User: The target is a rhodanese-related sulfurtransferase from Actinomycetes.

Target sequence: MTEATITRLLAEARRGLDRLTPADAYVAQQGGALLVDVRREDQRERFGAPPGALPIDLTILEWRLDPTSPWRLPLAVAGLRPVVFCQEGFSSSLAAARLQALGLTGATDIDGGFGAWAAAGLPVADTLPERVF

Starting antibody Fv, numbered sequentially along each chain: VH: EVQLLESGGGLVQPGGSLRLSCAASGFTISTYDMSWVRQAPGKGLEWVSVIRYRSGKTYYADSVKGRFTISRDNSKNTLYLQMNSLRAEDTAVYYCTTLVVSFELIYLEYWGQGTLVTVSS VL: DIVMTQSPLSLPVTPGEPASISCRSSQSLLGVDGYIYLDWYLQKPGQSPQLLIYLLEYRASGVPDRFSGSGSGTDFTLKISRVEAEDVGVYYCMQSFQYRRTFGQGTKLEIK

The two are predicted to dock like this:
């Protein structure tokens, strides 16, 4: 049976990533890496999120993190190390590869996504009372 | 043009109840956070409540928590504030507000003209 | 709740001169996204409040460039480079860091 095109593209995207286990992502966060939550808001409300993770809708991710974008977040500077995650660890690999193509060479994702993070017993908080622009 | 029009204010006795309405036009209320802010006569602004646009999660000032309920009816494009167990200190002009984000992620904020609630025996 | 403290509470000014209003928060308003969640409002006599400055330093639509905001995570300043008669009203700072927002007490700017 021929491999699905999306499976091949995912494998290609991952070849350039130093994908992190949830435990390694937790350590990277303590060292200044930015966890970036590209899940939908309803997923965050339902399942919670890692403390200190920055929610960014996947549809605007590149524009918010590209240091040359007029829509960039204040933290979007050269040298940013985004560790992207979705629920299961698929779309985040594609997103991390696109961020590397922008010049964020330290960008990667969490192997297994939020699901693996929670299963590893790492910290999870309810949705923050704090706003994110 | 965005417009917010409050109604439902009036005179009510302490311990009474009142429901305020805010009819919105020019946008769909379920796409933006909606808030109530009040101003007692001769006093400053006090934030009262917000309903988050997507989740519907609600937040309240401590002074009204347990007594007031913010809600919305998307089919009528209308925001509500149910006020129970009213006290004299709830006397104020009540404004509804929204935060409207443009395509360029620029904040735009709109306020209604307010509706007066007087709690007096 | 995050307490917002304004000073002065009353600010008489001469037209054409600069004015400055201070605001302090009981905790940092620096978000994880790098924005500082401090907004300024103006309520002109007989009018509803209007947004003047959002996220510390960004002017709302239609706000003249004589208004500017600045500050740190807990100490904030609104400046008016040249006060005009139309600037009369009550100025409020507000933290938008949490969905449970809080206002400062207000600063009444008036022409002396």
């Amino acid at each position: 049976m021929t491999e699905a095109t999306i499976t091949r593209l995912l494998a290609e995207a991952r070849r350039g990533l130093d994908r992190l286990t949830p435990a390694d992502a937790y350590v990277a966060q303590q060292g200044g890496a930015l966890l970036v939550d590209v899940r939908r808001e309803d997923q965050r409300e339902r399942f919670g999120a890692p403390p200190g993770a920055l929610p960014i809708d996947l549809t605007i991710l590149e524009w918010r993190l590209d240091p040359t974008s007029p829509w960039r977040l204040p933290l979007a500077v050269a040298g940013l190390r985004p560790v992207v995650f979705c629920q299961e660890g698929f779309s985040s690999s594609l997103a991390a590869a696109r961020l590397q193509a922008l010049g964020l060479t330290g960008a990667t994702d969490i192997d297994g996504g939020f699901g693996a993070w929670a299963a590893a017993g790492l910290p999870v908080a309810d949705t923050l009372p704090e706003r994110v622009f | 043009e965005v417009q917010l029009l409050e109604s439902g204010g009036g005179l009510v006795q302490p311990g009474g109840s009142l429901r305020l309405s805010c009819a919105a036009s020019g946008f769909t209320i379920s796409t933006y956070d909606m808030s109530w802010v009040r101003q007692a006569p001769g006093k400053g602004l006090e934030w009262v409540s917000v309903i988050r646009y997507r989740s519907g999660k609600t937040y309240y000032a401590d002074s009204v928590k347990g007594r007031f309920t913010i809600s919305r009816d998307n089919s009528k494009n209308t925001l509500y504030l149910q006020m129970n167990s009213l006290r004299a200190e709830d006397t104020a002009v009540y404004y509804c507000t929204t935060l409207v984000v443009s395509f360029e992620l620029i904040y735009l904020e709109y306020w209604g003209q307010g509706t007066l609630v007087t709690v007096s025996s | 709740d995050i307490v917002m403290t304004q000073s002065p509470l009353s600010l008489p000014v001469t037209p054409g001169e600069p004015a400055s209003i201070s605001c302090r928060s009981s905790q940092s308003l620096l978000g994880v996204d790098g924005y500082i969640y401090l907004d300024w409002y103006l309520q002109k006599p007989g009018q509803s409040p209007q947004l003047l400055i959002y996220l510390l330093e960004y002017r709302a639509s239609g706000v003249p460039d004589r208004f500017s905001g600045s500050g740190s995570g807990t100490d904030f300043t609104l400046k008016i480079s040249r006060v005009e008669a139309e600037d009369v009203g009550v100025y409020y700072c507000m933290q938008s860091f949490q969905y449970r927002r809080t206002f400062g007490q207000g600063t009444k700017l008036e022409i002396k």

All structures and binding effects here are computed predictions, not measurements.

Does VL D33W do anything to binding at all?

Model: Yes, it is predicted to weaken it greatly. In CDR-L1, VL Asp33 rests against target Leu73 and Val132 and hydrogen bonds to the backbone of target Phe133. With tryptophan, the binder cannot be placed reliably, so the new contacts are unknown. The ring may simply be too large for the site. The swap is dropped.

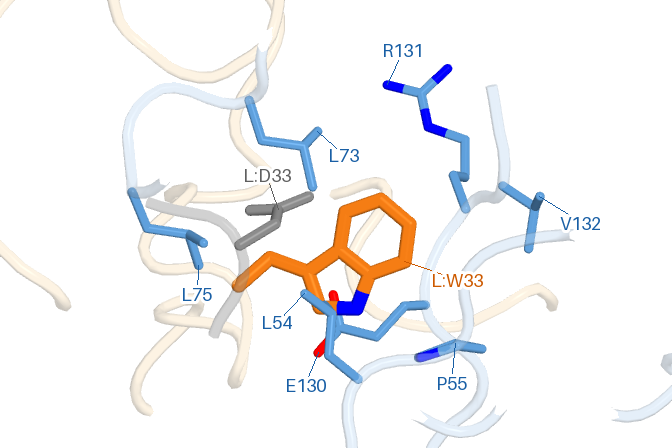
VL D33W near target Leu73, Glu130 and Val132, with the old side chain gray, the new one orange and target residues blue. In every panel, a dashed line is a polar contact in that particular model; the description keeps to bonds found in a majority of the models.

User: Rate VL F97Y as a modification.

Model: Harmful, going by the prediction. VL Phe97 in CDR-L3 lies against target Glu130 and shares a backbone hydrogen bond with target Arg131. Tyrosine adds only a hydroxyl, yet the variant has no dependable pose, so contacts cannot explain the loss. Phenylalanine stays.

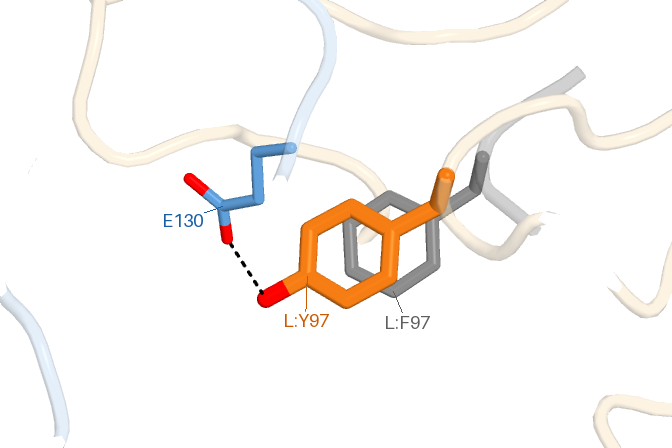
VL F97Y beside target Glu130.

User: Is the VL V32H variant going to bind the target worse?

Model: Yes, it is expected to bind worse. VL Val32 makes a hydrophobic contact with target Leu54. A larger, more polar histidine may suit that leucine less well, though the variant's placement is too uncertain to tell. The parent sequence is unchanged.

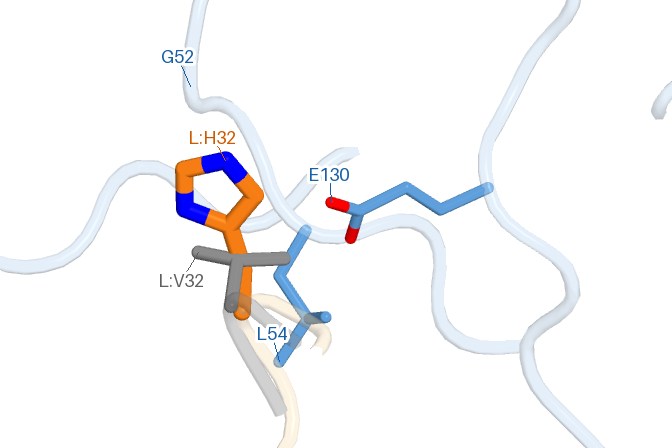
VL V32H near target Gly52, Leu54 and Glu130.

User: True or false: VH L99Y/VL D33S would cost the binder some binding.

Model: False; it gains predicted binding. VH Leu99 in CDR-H3 only grazes target Arg131, whereas tyrosine lies against it and hydrogen bonds to it. VL Ser33 gives up the aspartate's contacts with target Val132 and Phe133, but keeps target Leu73, reaches Leu54, and hydrogen bonds to Glu130 and the Leu75 backbone.

Elsewhere, target Arg131 trades contacts with VL Tyr37 and Ser96 for a salt bridge with VH Asp33, and VL Tyr35 gains a hydrogen bond to target Arg64. Removing a negative charge plausibly lets CDR-L1 settle beside target Glu130, but neither swap can be credited alone. Both enter the parent sequence.

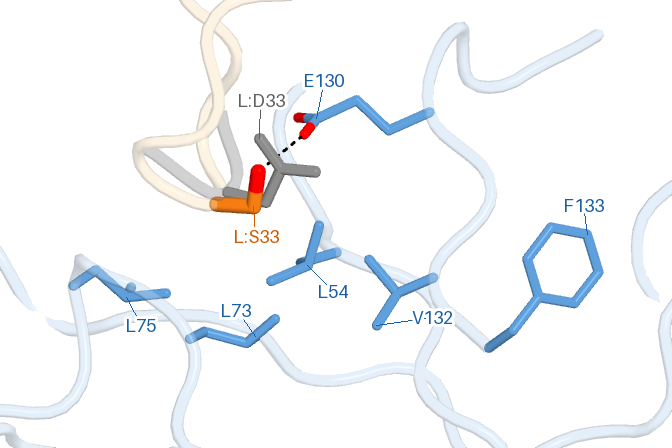
VL D33S among target Leu54, Leu73, Leu75 and Glu130.

User: Quick sanity check on VH R52Y: gain, loss, or wash?

Model: A predicted gain. VH Arg52 in CDR-H2 forms salt bridges with target Glu41 and Glu45, but also sits close to the positive target Arg131. Tyrosine gives up those bridges and packs against target Leu128 and Arg131. Replacing repulsion with an aromatic surface seems to outweigh the lost charge pairs. The swap is carried forward.

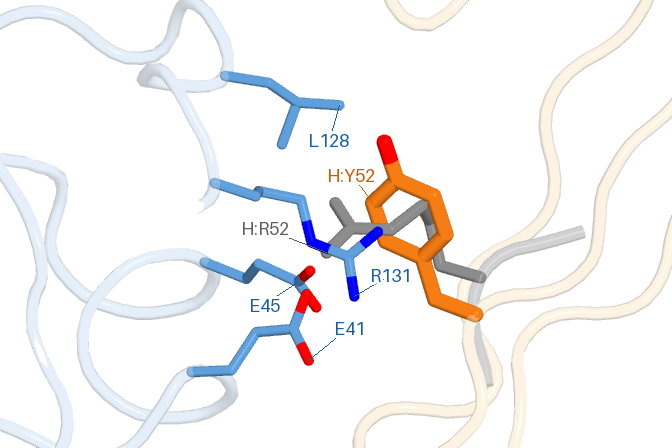
VH R52Y with target Glu41, Glu45, Leu128 and Arg131.

User: Does VH V101I/VL Q98E do anything to binding?

Model: Not really, it's predicted to be neutral. Isoleucine at VH 101 touches target Phe133 as valine does, and neither glutamine nor glutamate at VL 98 has a lasting contact with the target. Neither swap is kept.

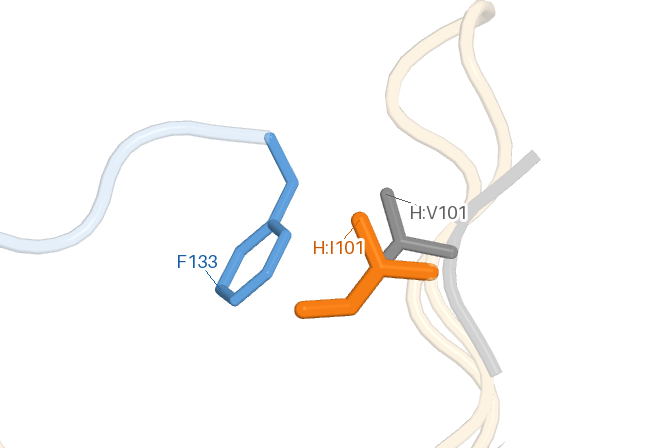
VH V101I beside target Phe133.

User: How would you rate VL G31F?

Model: Very harmful, as modelled. VL Gly31 only brushes target Glu130. Phenylalanine reaches target Leu54, Leu128 and Pro129, but the binder shifts, and target Arg131 loses both its salt bridge to VH Asp33 and its packing with VH Tyr52. Making room for the ring apparently disrupts a better arrangement, so glycine stays.

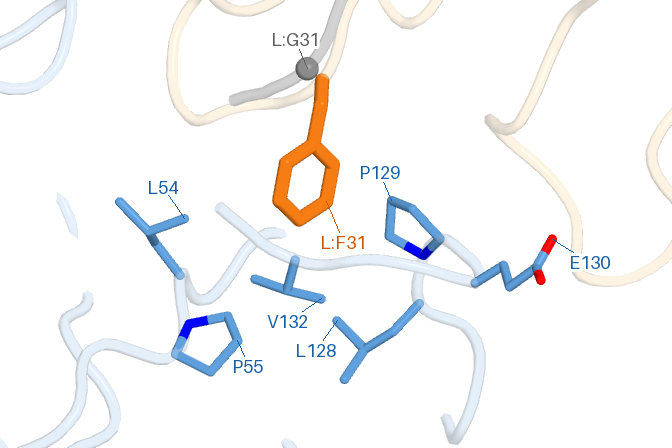
VL G31F near target Leu54, Leu128, Pro129 and Glu130.

User: Will VL V32T/Y35D bind worse?

Model: Yes, computed binding is worse. VL Thr32 preserves valine's contact with target Leu54 and its backbone hydrogen bond to target Glu130. VL Tyr35 hydrogen bonds to target Arg64 and spans Arg64, Leu73 and Pro74, of which the short aspartate reaches only Pro74. That points toward VL 35, although this round does not separate the swaps. Both are dropped.

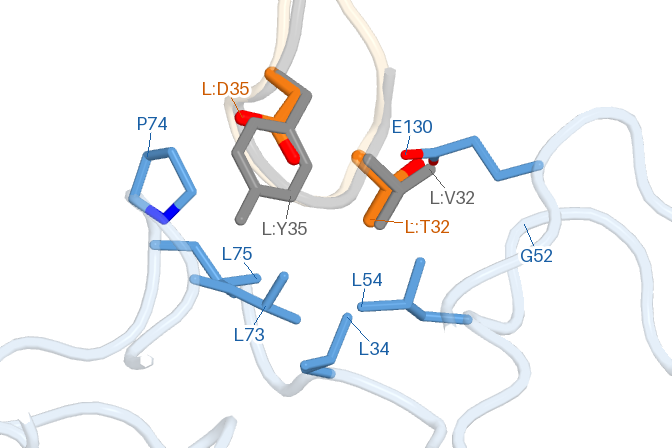
VL V32T/Y35D with target Leu54, Leu73, Pro74 and Glu130.

User: True or false: VH S55E/VL S33I would cost some binding.

Model: True, and the predicted loss is large. VH Ser55 hydrogen bonds to target Glu45, while glutamate loses that bond and brings a like charge near target Glu41. VL Ile33 adds packing and keeps the backbone hydrogen bonds, but lacks serine's hydroxyl for target Glu130. VL Tyr35 also loses hold of target Arg64. Repulsion, lost hydrogen bonds or both could be responsible. The parent sequence stands.

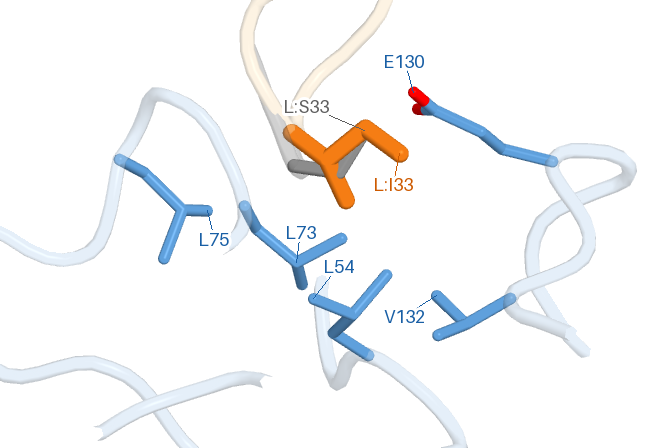
VL S33I among target Leu54, Leu73, Leu75, Glu130 and Val132.

User: VH V101L/E104T: gain, loss, or wash?

Model: A wash, by the prediction. VH Leu101 makes less contact with target Phe133 than valine does, while VH Thr104 settles against target Trp71, which glutamate hardly reaches. These CDR-H3 changes may offset each other, or both may matter little. Neither is adopted.

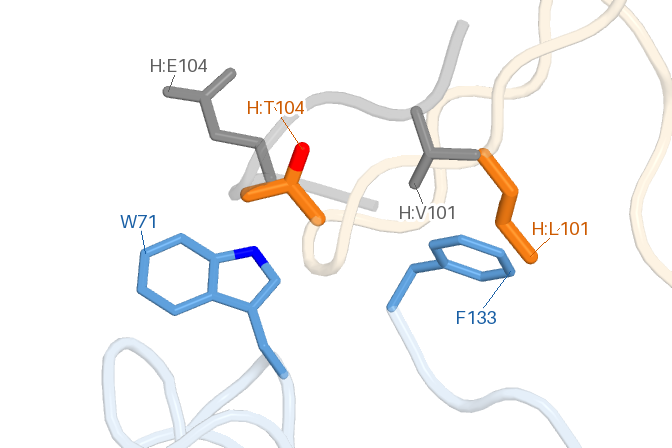
VH V101L/E104T with target Trp71 and Phe133.

User: Does VL G31H affect binding at all?

Model: Yes, it weakens modelled binding. Histidine turns glycine's marginal contact with target Glu130 into a hydrogen bond, but the binder moves, and VH Asp33 and Tyr52 again lose their interactions with target Arg131. Since a polar ring and a nonpolar one both displace the binder, the position probably needs glycine's small size or backbone freedom. Glycine is retained.

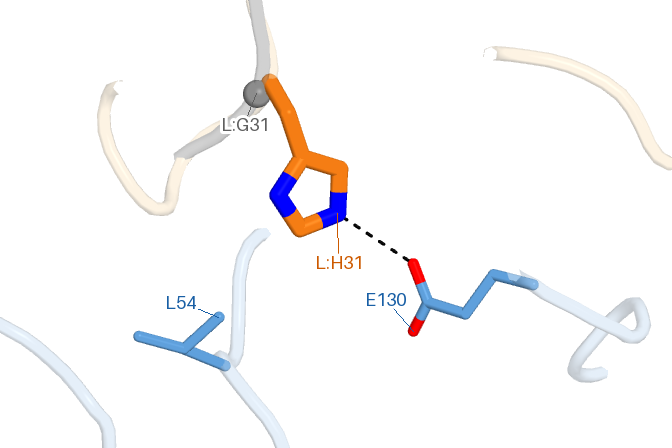
VL G31H near target Leu54 and Glu130.

User: Rate VL V32Y/S33L as a modification.

Model: Most likely very harmful, according to the prediction. VL Val32 and Ser33 both touch target Leu54 and hydrogen bond to target Glu130. The variant gives no trustworthy pose to compare. Crowding would fit the earlier losses with larger residues at these positions, but the blame cannot be divided. The pair is discarded.

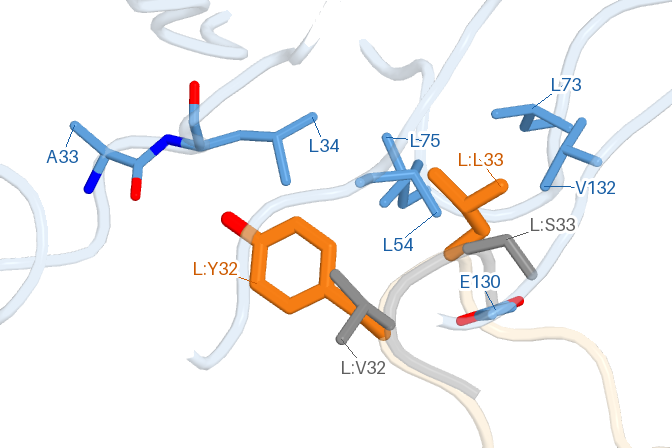
VL V32Y/S33L laid onto the parent sequence's pose, near target Leu54, Leu73, Leu75 and Glu130.

User: Is VH Y53L/VL Y35E going to bind worse?

Model: Yes, it is predicted to bind far worse. VH Tyr53 lightly touches target Glu41, Arg131 and Phe133, and leucine keeps no regular contact. VL Glu35, like aspartate, retains target Pro74 but loses Arg64 and Leu73, forming no salt bridge with that arginine. An acid looks like a poor substitute for the ring, though the VH swap may contribute too. Neither is kept.

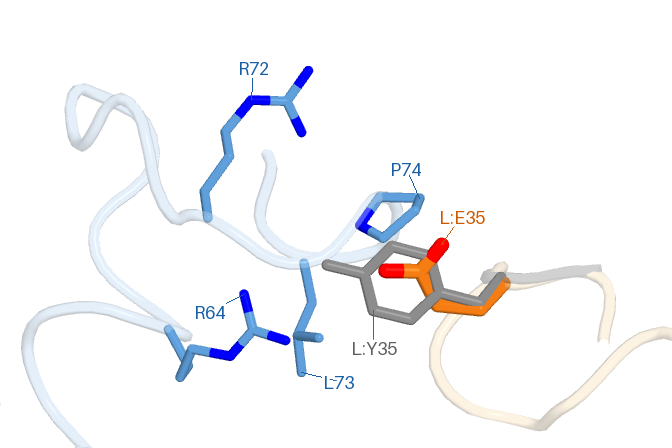
VL Y35E with target Arg64, Leu73 and Pro74.

User: True or false: VL Y35R would cost the binder some binding.

Model: False; predicted binding is retained. Arginine loses tyrosine's hydrogen bond to target Arg64 and puts a like charge beside it. However, it still lies along target Leu73 and Pro74 and adds a hydrogen bond to the target Phe133 backbone. Its long carbon stem may stand in for the ring. With no clear gain, the parent sequence keeps tyrosine.

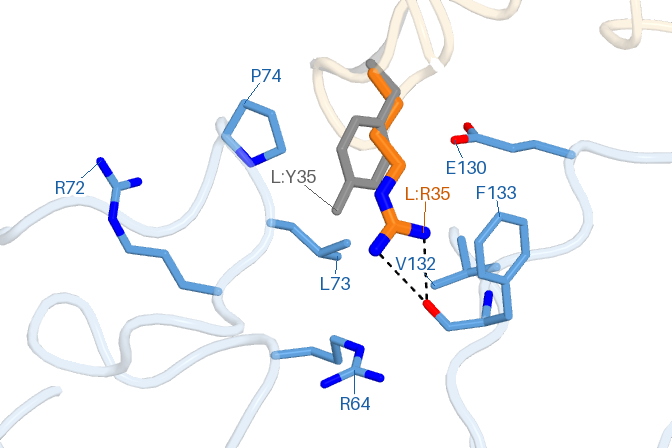
VL Y35R near target Arg64, Leu73, Pro74 and Phe133.

User: Quick check on VH Y52H: gain, loss, or wash?

Model: A computed loss. Histidine hydrogen bonds to target Arg131 but gives up tyrosine's packing against target Leu128 and Arg131. VH Lys57 and Tyr59 also lose touch with target Glu45 and Leu128, respectively. The broader ring seems to be worth more here than the hydrogen bond, and tyrosine stays.

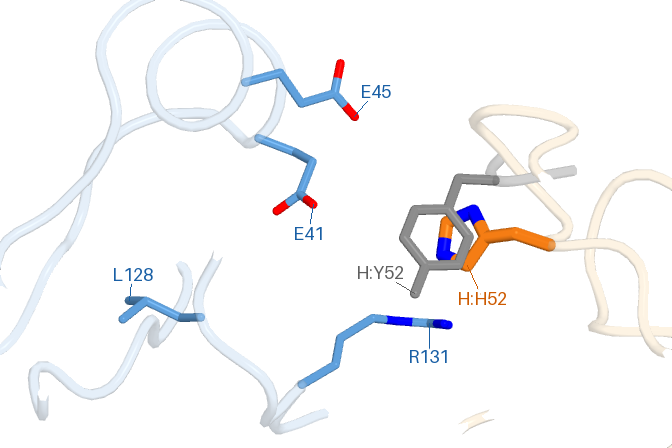
VH Y52H with target Glu41, Glu45, Leu128 and Arg131.

User: Does VL Y35F do anything to binding?

Model: Not really, it's expected to be neutral. Phenylalanine loses tyrosine's contacts with target Arg64 but still covers target Leu73 and Pro74, while the VH Phe103 backbone picks up a hydrogen bond to that arginine. The hydroxyl thus looks dispensable. Both tolerated replacements keep target Leu73 and both acids lose it, suggesting that this packing matters more. The swap is not adopted.

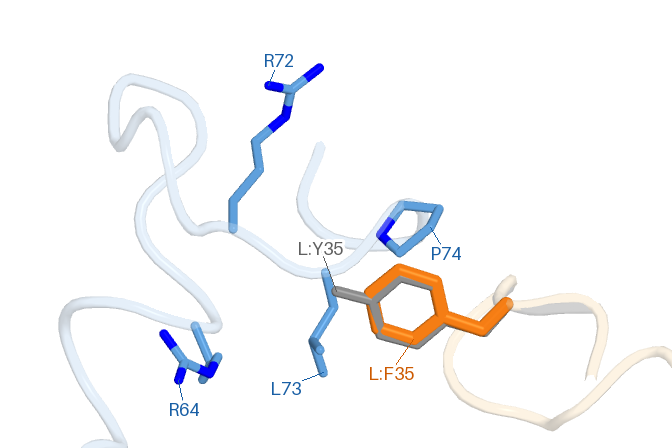
VL Y35F beside target Arg64, Leu73 and Pro74.

User: How does VH Y59E rate?

Model: Harmful, as predicted. VH Tyr59 in CDR-H2 rests on target Leu128, whereas glutamate finds no stable partner. VH Tyr52 also loses its packing with target Arg131. A charged side chain is presumably a poor match for the leucine, so the parent sequence stands.

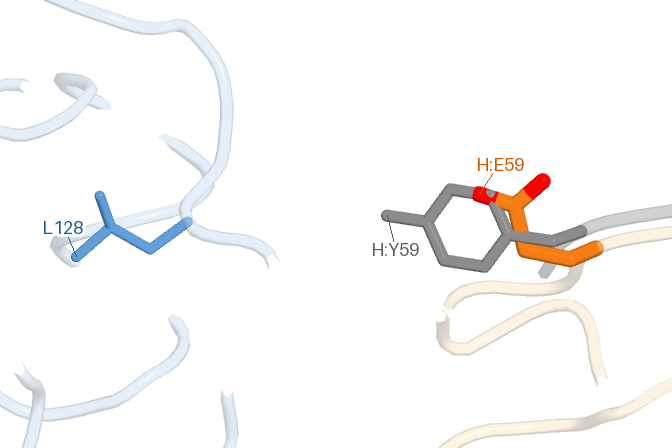
VH Y59E near target Leu128.

User: Which design comes out best overall?

Model: The one carrying VH R52Y/L99Y and VL D33S. Its predicted binding is far better than the starting design's, and its modelled interface is moderately confident.

Final sequence: VH: EVQLLESGGGLVQPGGSLRLSCAASGFTISTYDMSWVRQAPGKGLEWVSVIYYRSGKTYYADSVKGRFTISRDNSKNTLYLQMNSLRAEDTAVYYCTTYVVSFELIYLEYWGQGTLVTVSS VL: DIVMTQSPLSLPVTPGEPASISCRSSQSLLGVSGYIYLDWYLQKPGQSPQLLIYLLEYRASGVPDRFSGSGSGTDFTLKISRVEAEDVGVYYCMQSFQYRRTFGQGTKLEIK

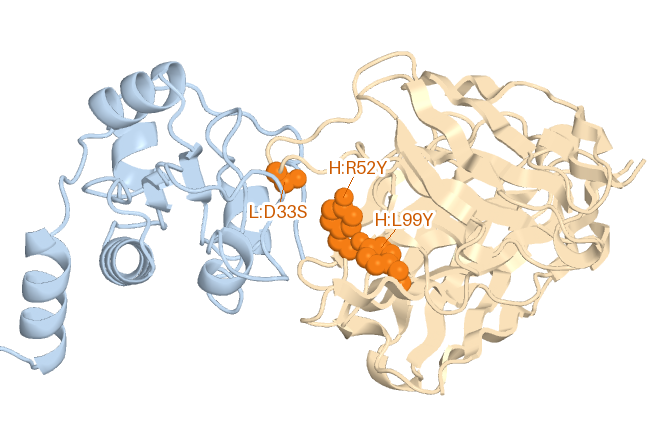
The final complex, with the target pale blue, the binder pale orange and the side chains that differ from the start as orange spheres.

User: What does this target want from a binder?

Model: Around target Leu128 and Arg131, the predictions favor tyrosines at VH 52 and 59, with VH Asp33 supplying the countercharge to the arginine. VH Tyr99 belongs to a beneficial pair, but its own contribution is unresolved.

In CDR-L1, they favor compact residues near target Leu54 and Glu130: glycine at VL 31, valine at VL 32 and a small, neutral, hydrogen-bonding serine at VL 33. VL 35 appears to need a side chain that covers target Leu73 and Pro74, as tyrosine, phenylalanine and arginine do.

CDR-H3 adds hydrophobic contacts, with VH Val101 on target Phe133, VH Phe103 on target Ile60 and Trp63, and VH Leu105 on target Arg64 and Trp71. VH 101 seems to tolerate similar aliphatic residues. No round tests VH 103 or 105, or the salt bridge from VH Arg54 to target Asp57.

The predictions argue against bulk at VL 31 to 33, tyrosine at VL 97, arginine or histidine at VH 52, and glutamate at VH 59. Acids at VL 35 and VH 55 also look unfavorable, though only paired swaps support that. A new contact is a poor trade when it shifts the binder and breaks the arrangement around target Arg131.